# Reading the Interface: Mutations in a Minibinder Against a DUF4316 Domain-Containing Protein

The target was a DUF4316 domain-containing protein from Eubacteriales.

Target sequence: MKEETTITFLASECGEFHGMGECIECTSLKEAFRHYQRFCKRSPQMVPSLEFSLHHADDPLYNEGEYPLATGEKGKELLSYVPYYANHPLVQEAVRELEKLEEQQKRQKKQSRER

Starting binder sequence: RRFASVRDMTPRRRKYLFRTVRAAYMLWLRGVYPSLEALIEAARADFDDPEDFEVFAEVFRRFVRRNEEYRRR

Co-folded model of the target and the binder:
């Protein structure tokens, strides 16, 4: 069961679900995060989003919903509504990885500004 | 088309579907509807294509079931 479930990540230039902007789905959170950061620089007024999806191979529809991926108190609040996702190992790993990516970005931006 | 896999959807269509599912779920948590099927039937008017409604309904039932099972535990 666990080996048949996978996770993907969606970076969207427009956080609303209208047909504006780019949407890029990735199997790597690092890649999706890079696109998300690019969208935040390029189109901050469109409020870009970063989401995850679980895909269950044994499900006739195969896929589950896309859900916001966030850290800190916002992340805890969002996941509190969906305990299935909050307790899923792939989602917990994604949250931890996102925390690392965000910290790494902050350190790199600080070094770049010192030039 | 007997079973359109959600996997076969474009990312944009999947985003639209699941934002609709999330909105319906938050409405369900408010306890306004007497049953899940009542909420699902009320949502029918939001879909121009009946096939899109059927996909929504099936995905939404699964979403609710999985999360309710965890809350009971």

Every structure and every binding effect described here was computed; none was measured.

## 1. R12V/F18Y/R71P

The first mutant was R12V/F18Y/R71P, built on the starting design, which served as the reference. Its interaction with the target was predicted to be unaffected. R12 and F18 sat in the binder's first helix and R71 in its third. V12 gave up a positive charge, Y18 added a hydroxyl to an aromatic ring, and P71 put a helix-unfriendly residue into a helix. Neither the reference nor the mutant could be placed on the target with confidence, so no contacts were available to explain the result. The reference stayed.

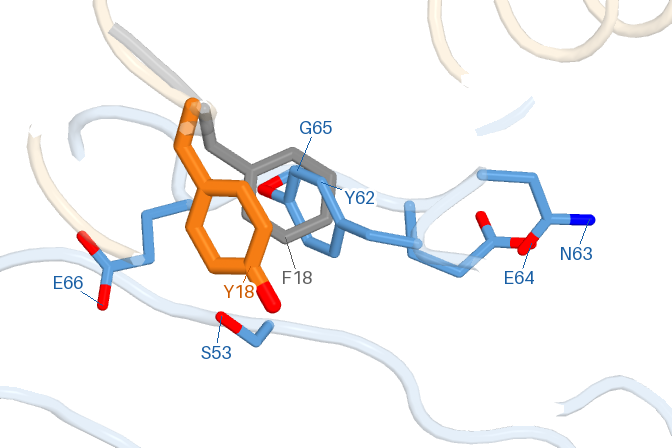
F18Y in the binder, with the old side chain in gray, the new one in orange and target residues S53, Y62, N63, E64, G65 and E66 in blue. These views use one predicted model apiece and draw its polar contacts as dashes; the description keeps to bonds found in a majority of the models.

## 2. F63D

The predicted binding verdict for F63D in the binder was steady. This mutation, in the third helix, swapped a large hydrophobic ring for a small, negatively charged side chain. That is a drastic change in chemistry, yet the model again offered no trustworthy placement before or after it. A steady verdict in that situation says little about whether position 63 matters. The reference was kept.

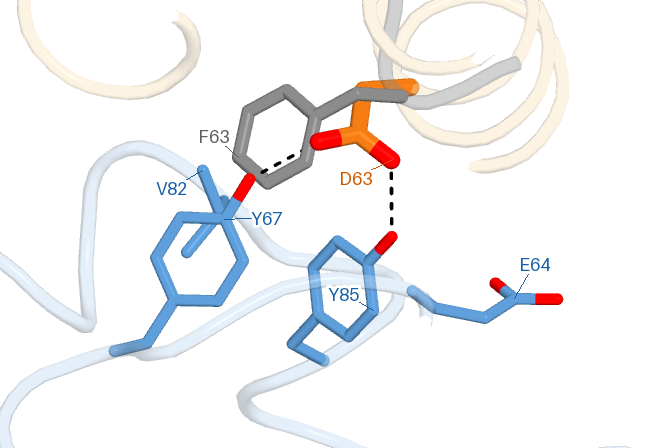
F63D in the binder, drawn with target residues E64, Y67, V82 and Y85.

## 3. Y16Q

With Y16Q in place, the target was predicted to be engaged as well as by the reference. Y16 lay in the first helix, and the mutation replaced its aromatic ring with a smaller, polar amide. Neither version had a dependable position on the target, so the contacts could not tell us what the ring had been doing, if anything. The starting design remained the reference.

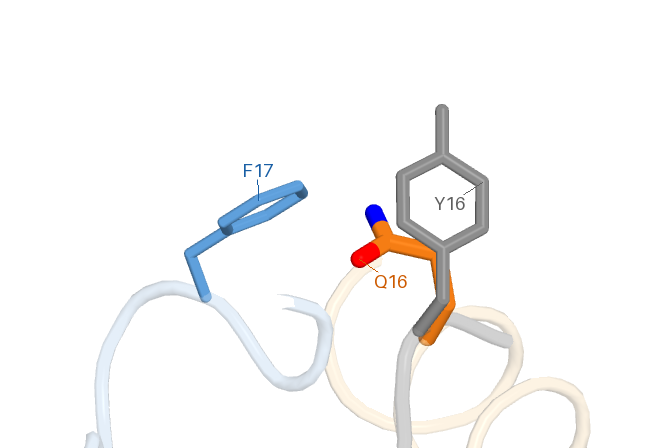
Y16Q in the binder, drawn with target residue F17.

## 4. F63W/N67R

For the F63W/N67R mutant, interaction with the target was predicted to be disfavoured. Both residues were in the third helix, one turn apart. W63 enlarged an aromatic side chain, while R67 replaced a compact polar one with a long, positively charged one. No reliable contacts were modelled on either side of the comparison, so the loss went unexplained, and it could not be assigned to one mutation or the other. The reference was unchanged.

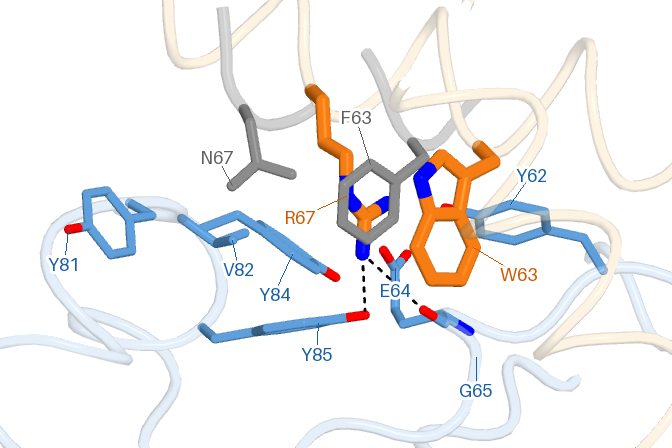
F63W and N67R in the binder, drawn with target residues Y62, E64, G65, Y81, V82, Y84 and Y85.

## 5. P11W

The predicted verdict for P11W was steady. P11 sat in the first helix, and the mutation exchanged a compact, rigid residue for the largest aromatic one. Once more there was no confident placement for the reference or the mutant. The contacts therefore gave no reason for the result, and the starting design was carried on.

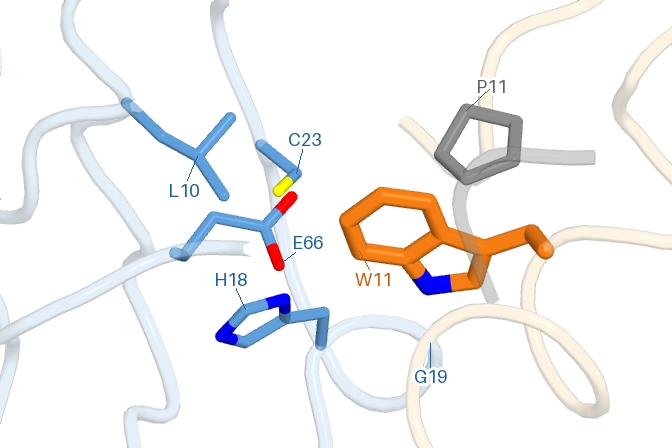
P11W, with the old binder laid onto the new pose, beside target residues L10, H18, G19, C23 and E66.

## 6. R12H/F63Q

With R12H/F63Q in place, the target was predicted to be engaged about as well as by the reference. This time the mutant did settle into a readable position. H12, in the first helix, lay against G19 and C23 of the target and its side chain hydrogen-bonded to the backbone of G21. Q63, in the third helix, hydrogen-bonded to the target's Y67 and rested against Y85. The reference had no comparable contacts to set beside these, so the equal ranking stayed unexplained. A plausible set of contacts did not by itself amount to a predicted gain, and the reference held.

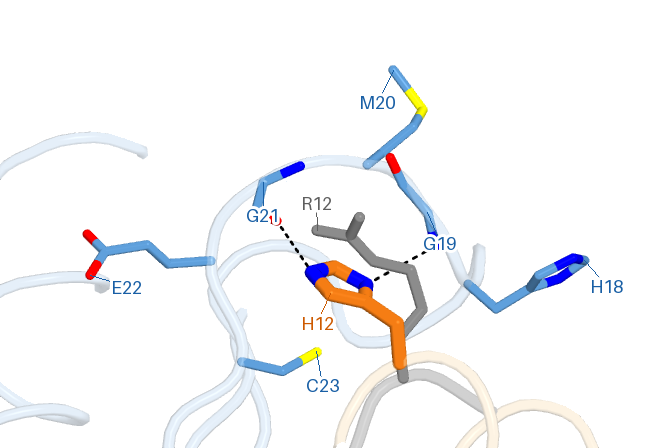
R12H in the binder, drawn with target residues H18, G19, M20, G21, E22 and C23.

## 7. Y70A

For Y70A, interaction with the target was predicted to be strongly favoured. The mutation cut a bulky aromatic residue near the end of the third helix down to a methyl group. The reference had lacked a trusted pose; the mutant gained one, with A70 resting against the target's P83 and Y84. The likely reason is size: a small side chain may let the helix sit close to this surface where tyrosine would not. Y70A was adopted and became the new reference.

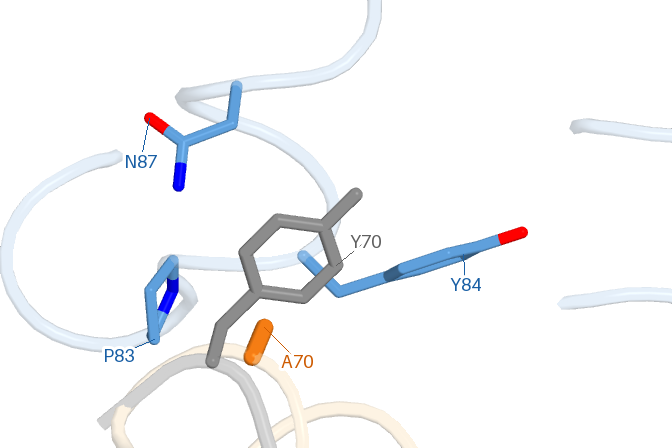
Y70A in the binder, drawn with target residues P83, Y84 and N87.

## 8. N67M

The predicted verdict for N67M was much worse. In the reference, N67 in the third helix lay against V82 and P83 of the target, and its side chain hydrogen-bonded to the backbone of Y84. The mutant no longer had a confident position, so none of those contacts could be counted on. Methionine is greasy and lacks asparagine's polar amide, and the loss of that hydrogen bond probably contributed. N67 was retained in the reference.

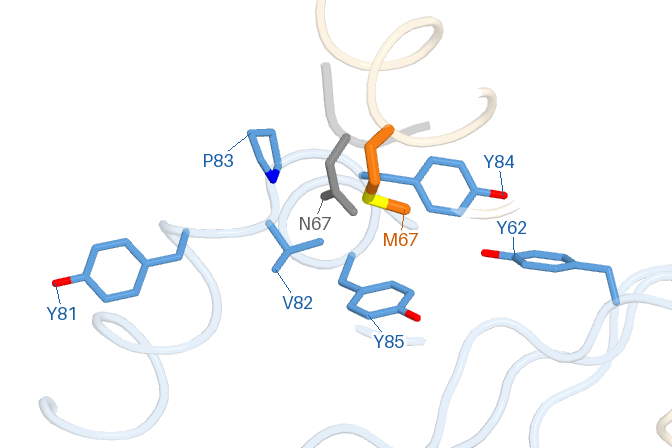
N67M in the binder, drawn with target residues Y62, Y81, V82, P83, Y84 and Y85.

## 9. R14G/Y25A/R62E

With R14G/Y25A/R62E in place, the target was predicted to be engaged far worse than by the reference. In the first helix, R14 had formed salt bridges with the target's E25 and E66, while Y25 lay against Y81 and V82 and hydrogen-bonded to the backbone of Y81. In the third helix, R62 had paired with D59 and rested on Y62. The mutant lost its dependable placement. Removing two positive charges that faced target acids, and turning one of them negative, plausibly hurt, but the three mutations could not be separated. The reference stood.

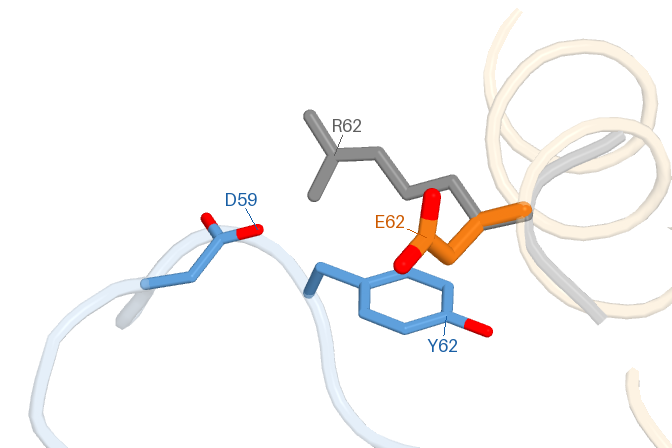
R62E, with the mutant laid onto the earlier design's pose, beside target residues D59 and Y62.

## 10. N67E/A70L

For N67E/A70L, interaction with the target was predicted to be strongly disfavoured. Both positions were on the third helix. N67 had held the backbone of Y84 and lain against V82 and P83, and A70 had rested on P83 and Y84. The mutant had no confident pose. E67 introduced a negative charge and L70 restored bulk where alanine had fitted; either could have done the damage, and this pair does not say which. Both original residues stayed in the reference.

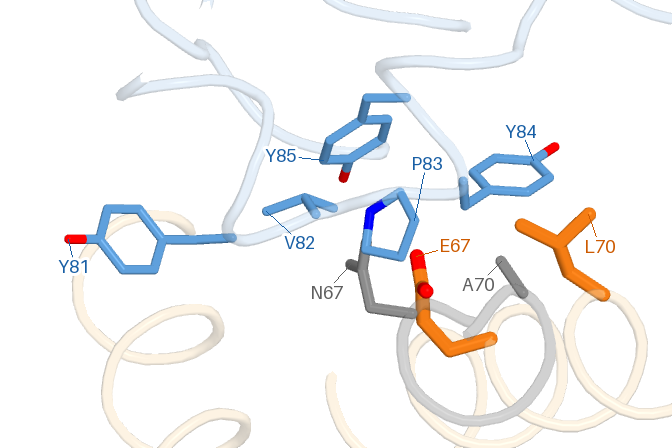
N67E and A70L in the binder, drawn with target residues Y81, V82, P83, Y84 and Y85.

## 11. A4I/R19E

The predicted verdict for A4I/R19E was improved. A4, in the loop before the first helix, had only grazed the target's L61; I4 lightly touched both P60 and L61. In the first helix, R19 had formed a salt bridge with E16. E19 instead lay against F17 and hydrogen-bonded to its backbone, though it now sat near the like-charged E51. Elsewhere, V6 gained contact with N63 and R12 with C23, while K15 lost a hydrogen bond to S12. The extra hydrophobic surface of isoleucine may have helped, but the two mutations were not isolated. Both were carried into the new reference.

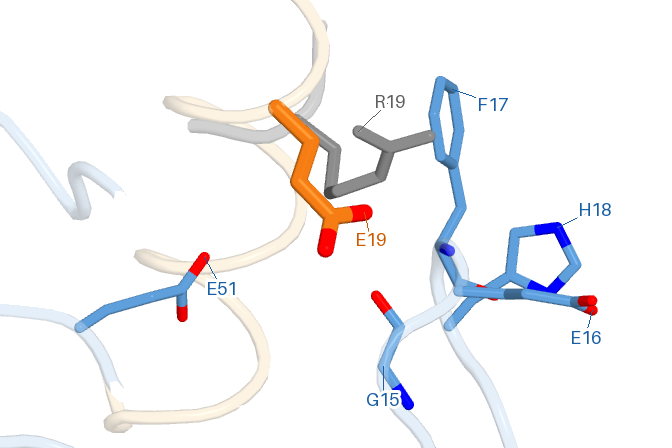
R19E in the binder, drawn with target residues G15, E16, F17, H18 and E51.

## 12. R12Q

With R12Q in place, the target was predicted to be engaged worse than by the reference. R12, in the first helix, had hydrogen-bonded to the backbone of G19 and G21 and rested on C23. Q12 kept the contact with C23 but lost both hydrogen bonds. Glutamine is polar too, but it is shorter and uncharged, which may explain why it did not hold on to the two glycines. R12 remained in the reference.

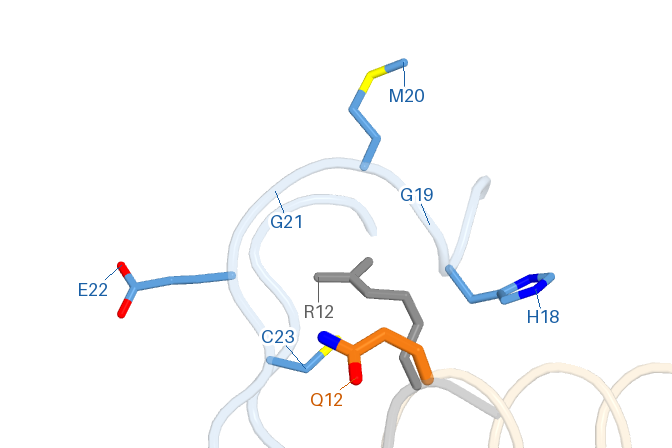
R12Q in the binder, drawn with target residues H18, G19, M20, G21, E22 and C23.

## 13. N67F

For N67F, interaction with the target was predicted to be strongly disfavoured. This mutation returned to the third-helix asparagine that lay against V82 and P83 and hydrogen-bonded to the backbone of Y84. Phenylalanine offered a large ring but no polar group to replace that bond, and the mutant lost its confident placement. The inference is that hydrophobic surface alone was not enough here. N67 was kept.

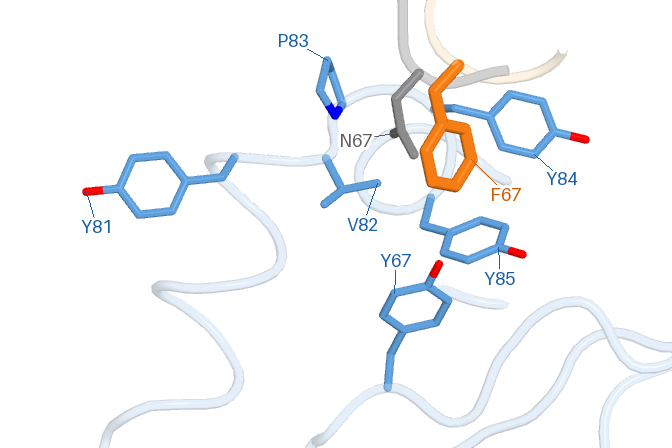
N67F in the binder, drawn with target residues Y67, Y81, V82, P83, Y84 and Y85.

## 14. R7Y/R14E/F18H

The predicted verdict for R7Y/R14E/F18H was much worse. R7, in the loop before the first helix, had lain against the target's Y62. Within that helix, R14 had formed salt bridges with E25 and E66, and F18 had covered E64, G65 and E66. No trusted pose survived. E14 would have set a negative charge towards two target acids, a likely source of trouble, though the other two mutations may have contributed. The reference did not change.

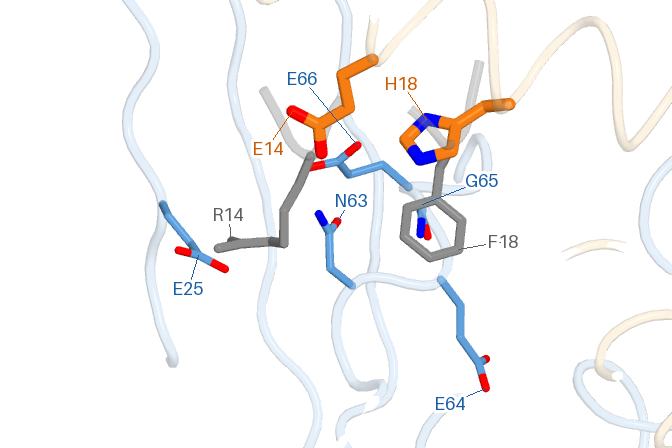
R14E and F18H in the binder, drawn with target residues E25, N63, E64, G65 and E66.

## 15. F63D/R71M

With F63D/R71M in place, the target was predicted to be engaged far worse than by the reference. F63 had rested on V82 and Y85, and R71, further along the third helix, had hydrogen-bonded to the backbone of Y81 and lain against P83. The mutant could not be placed confidently. D63 traded a hydrophobic ring for a charge, and M71 gave up arginine's polar group; both changes suit those contacts poorly, and their shares in the loss remain unknown. The reference was retained.

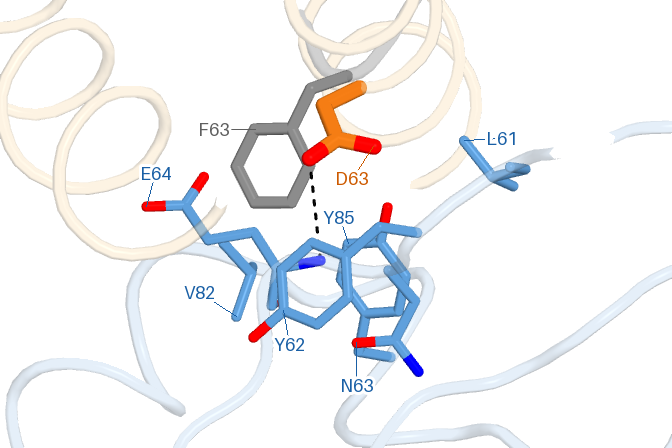
F63D in the binder, drawn with target residues L61, Y62, N63, E64, V82 and Y85.

## 16. V6L/N67H/R73E

For V6L/N67H/R73E, interaction with the target was predicted to be favoured. In the loop before the first helix, L6 kept V6's contact with N63 and added a backbone-to-backbone hydrogen bond with L61. In the third helix, H67 kept the hydrogen bond to the backbone of Y84 and widened its contact from V82 and P83 to include Y84 and Y85. Position 73 had no steady contact before or after. F3 gained P60, while Y25 lost V82 and R66 lost a hydrogen bond to H56. Histidine's mix of ring and polar groups may suit this site, but the mutations came together. All three entered the new reference.

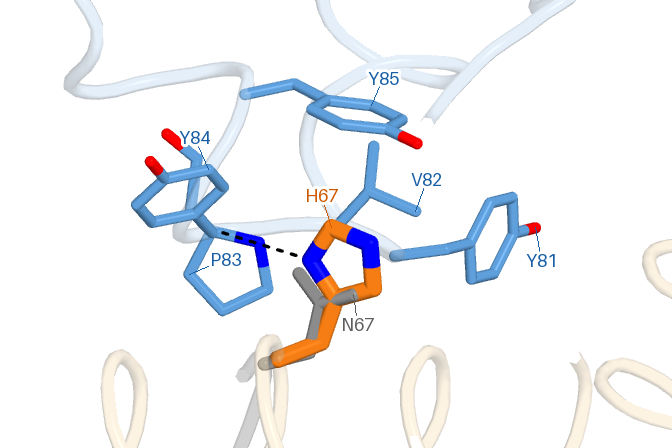
N67H in the binder, drawn with target residues Y81, V82, P83, Y84 and Y85.

## 17. R12K/R22N/R66A

The predicted verdict for R12K/R22N/R66A was much worse. In the first helix, K12 kept the reference's contacts with G21 and C23 and even added a hydrogen bond to the backbone of G19. N22 lost R22's salt bridge with E51 and its contact with P68, keeping Y67 and the hydrogen bond to the backbone of E66. In the third helix, A66 lost R66's salt bridges with D59 and E64, keeping only Y84. The loss of charge pairing is the likelier cause, though no single mutation can be blamed. The reference survived intact.

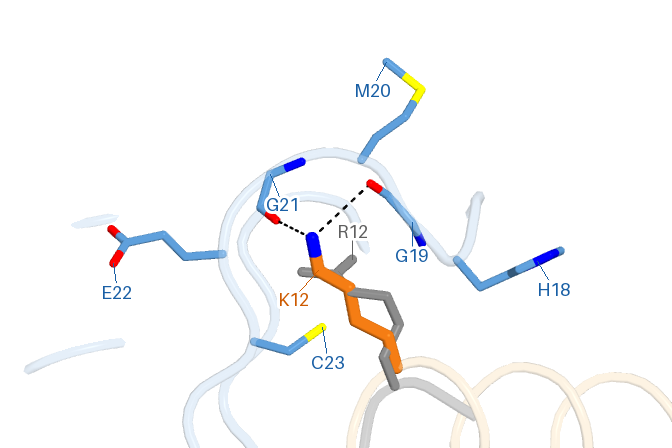
R12K in the binder, drawn with target residues H18, G19, M20, G21, E22 and C23.

## 18. V59A

With V59A in place, the target was predicted to be engaged worse than by the reference. V59, in the third helix, had made only a marginal contact with L61, and A59 made none. The binder's first loop also loosened: F3 lost P60, I4 lost L61, and L6 lost its backbone hydrogen bond with L61. F63 gained Y67 and R66 gained H56, without a predicted net benefit. Valine's extra hydrophobic bulk may help support this edge. V59 was kept.

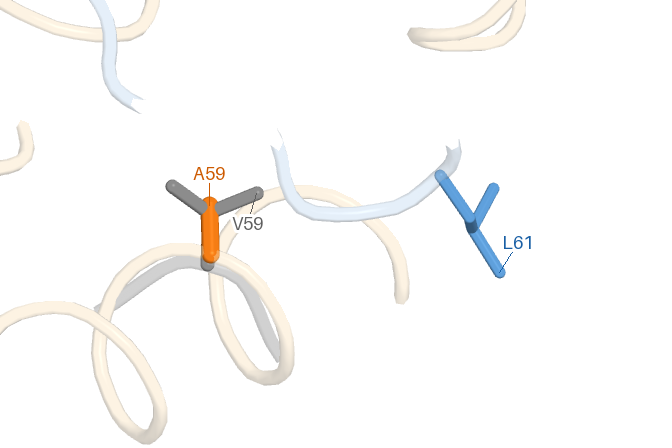
V59A in the binder, drawn with target residue L61.

The best design overall was therefore the V6L/N67H/R73E mutant, which also carried Y70A and A4I/R19E. It was predicted to bind far better than the starting design.

Final binder sequence: RRFISLRDMTPRRRKYLFETVRAAYMLWLRGVYPSLEALIEAARADFDDPEDFEVFAEVFRRFVRRHEEARRE

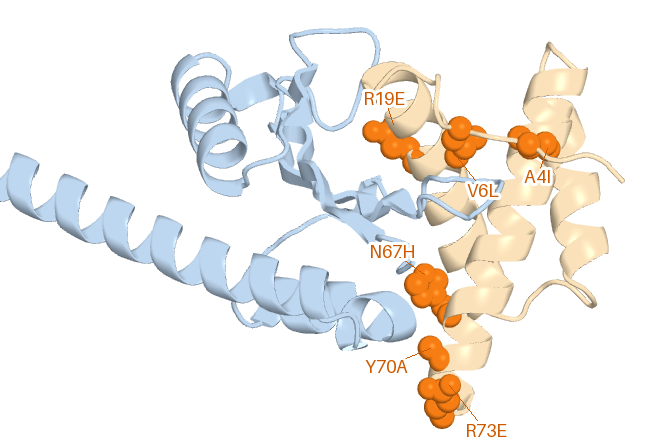
The whole final complex, with the target in pale blue, the binder in pale orange and the side chains that differ from the start as orange spheres.

## What this target wants from a binder

The predictions favored a third helix that fits closely against V82, P83, Y84 and Y85 of the target. Position 70 did best with a small alanine; leucine failed there, but only alongside N67E. Position 67 favored a side chain that can hydrogen-bond to the backbone of Y84: asparagine worked, histidine came with a further gain, and methionine and phenylalanine each failed alone. At 63, a hydrophobic ring suited V82 and Y85, although the evidence against aspartate there was mixed with R71M.

Along the first helix, the modelled contacts favored positive charge facing the target's acids: R14 towards E25 and E66, and K15 and R22 towards E51. In the third helix, R62 and R66 did the same for D59 and E64. K15 was never varied, and the others changed only in groups, so their separate weights are unknown. R12 is better supported, since glutamine alone lost its hydrogen bonds to glycine backbone and ranked worse.

In the first loop, hydrophobic residues at 4 and 6 accompanied gains near P60, L61 and N63, and V59 appeared to help.

What the predictions advise avoiding is bulk at 70, purely greasy side chains at 67, and acids placed opposite the target's own acids. That last rule is not absolute: E19 sat near E51 in an improved design.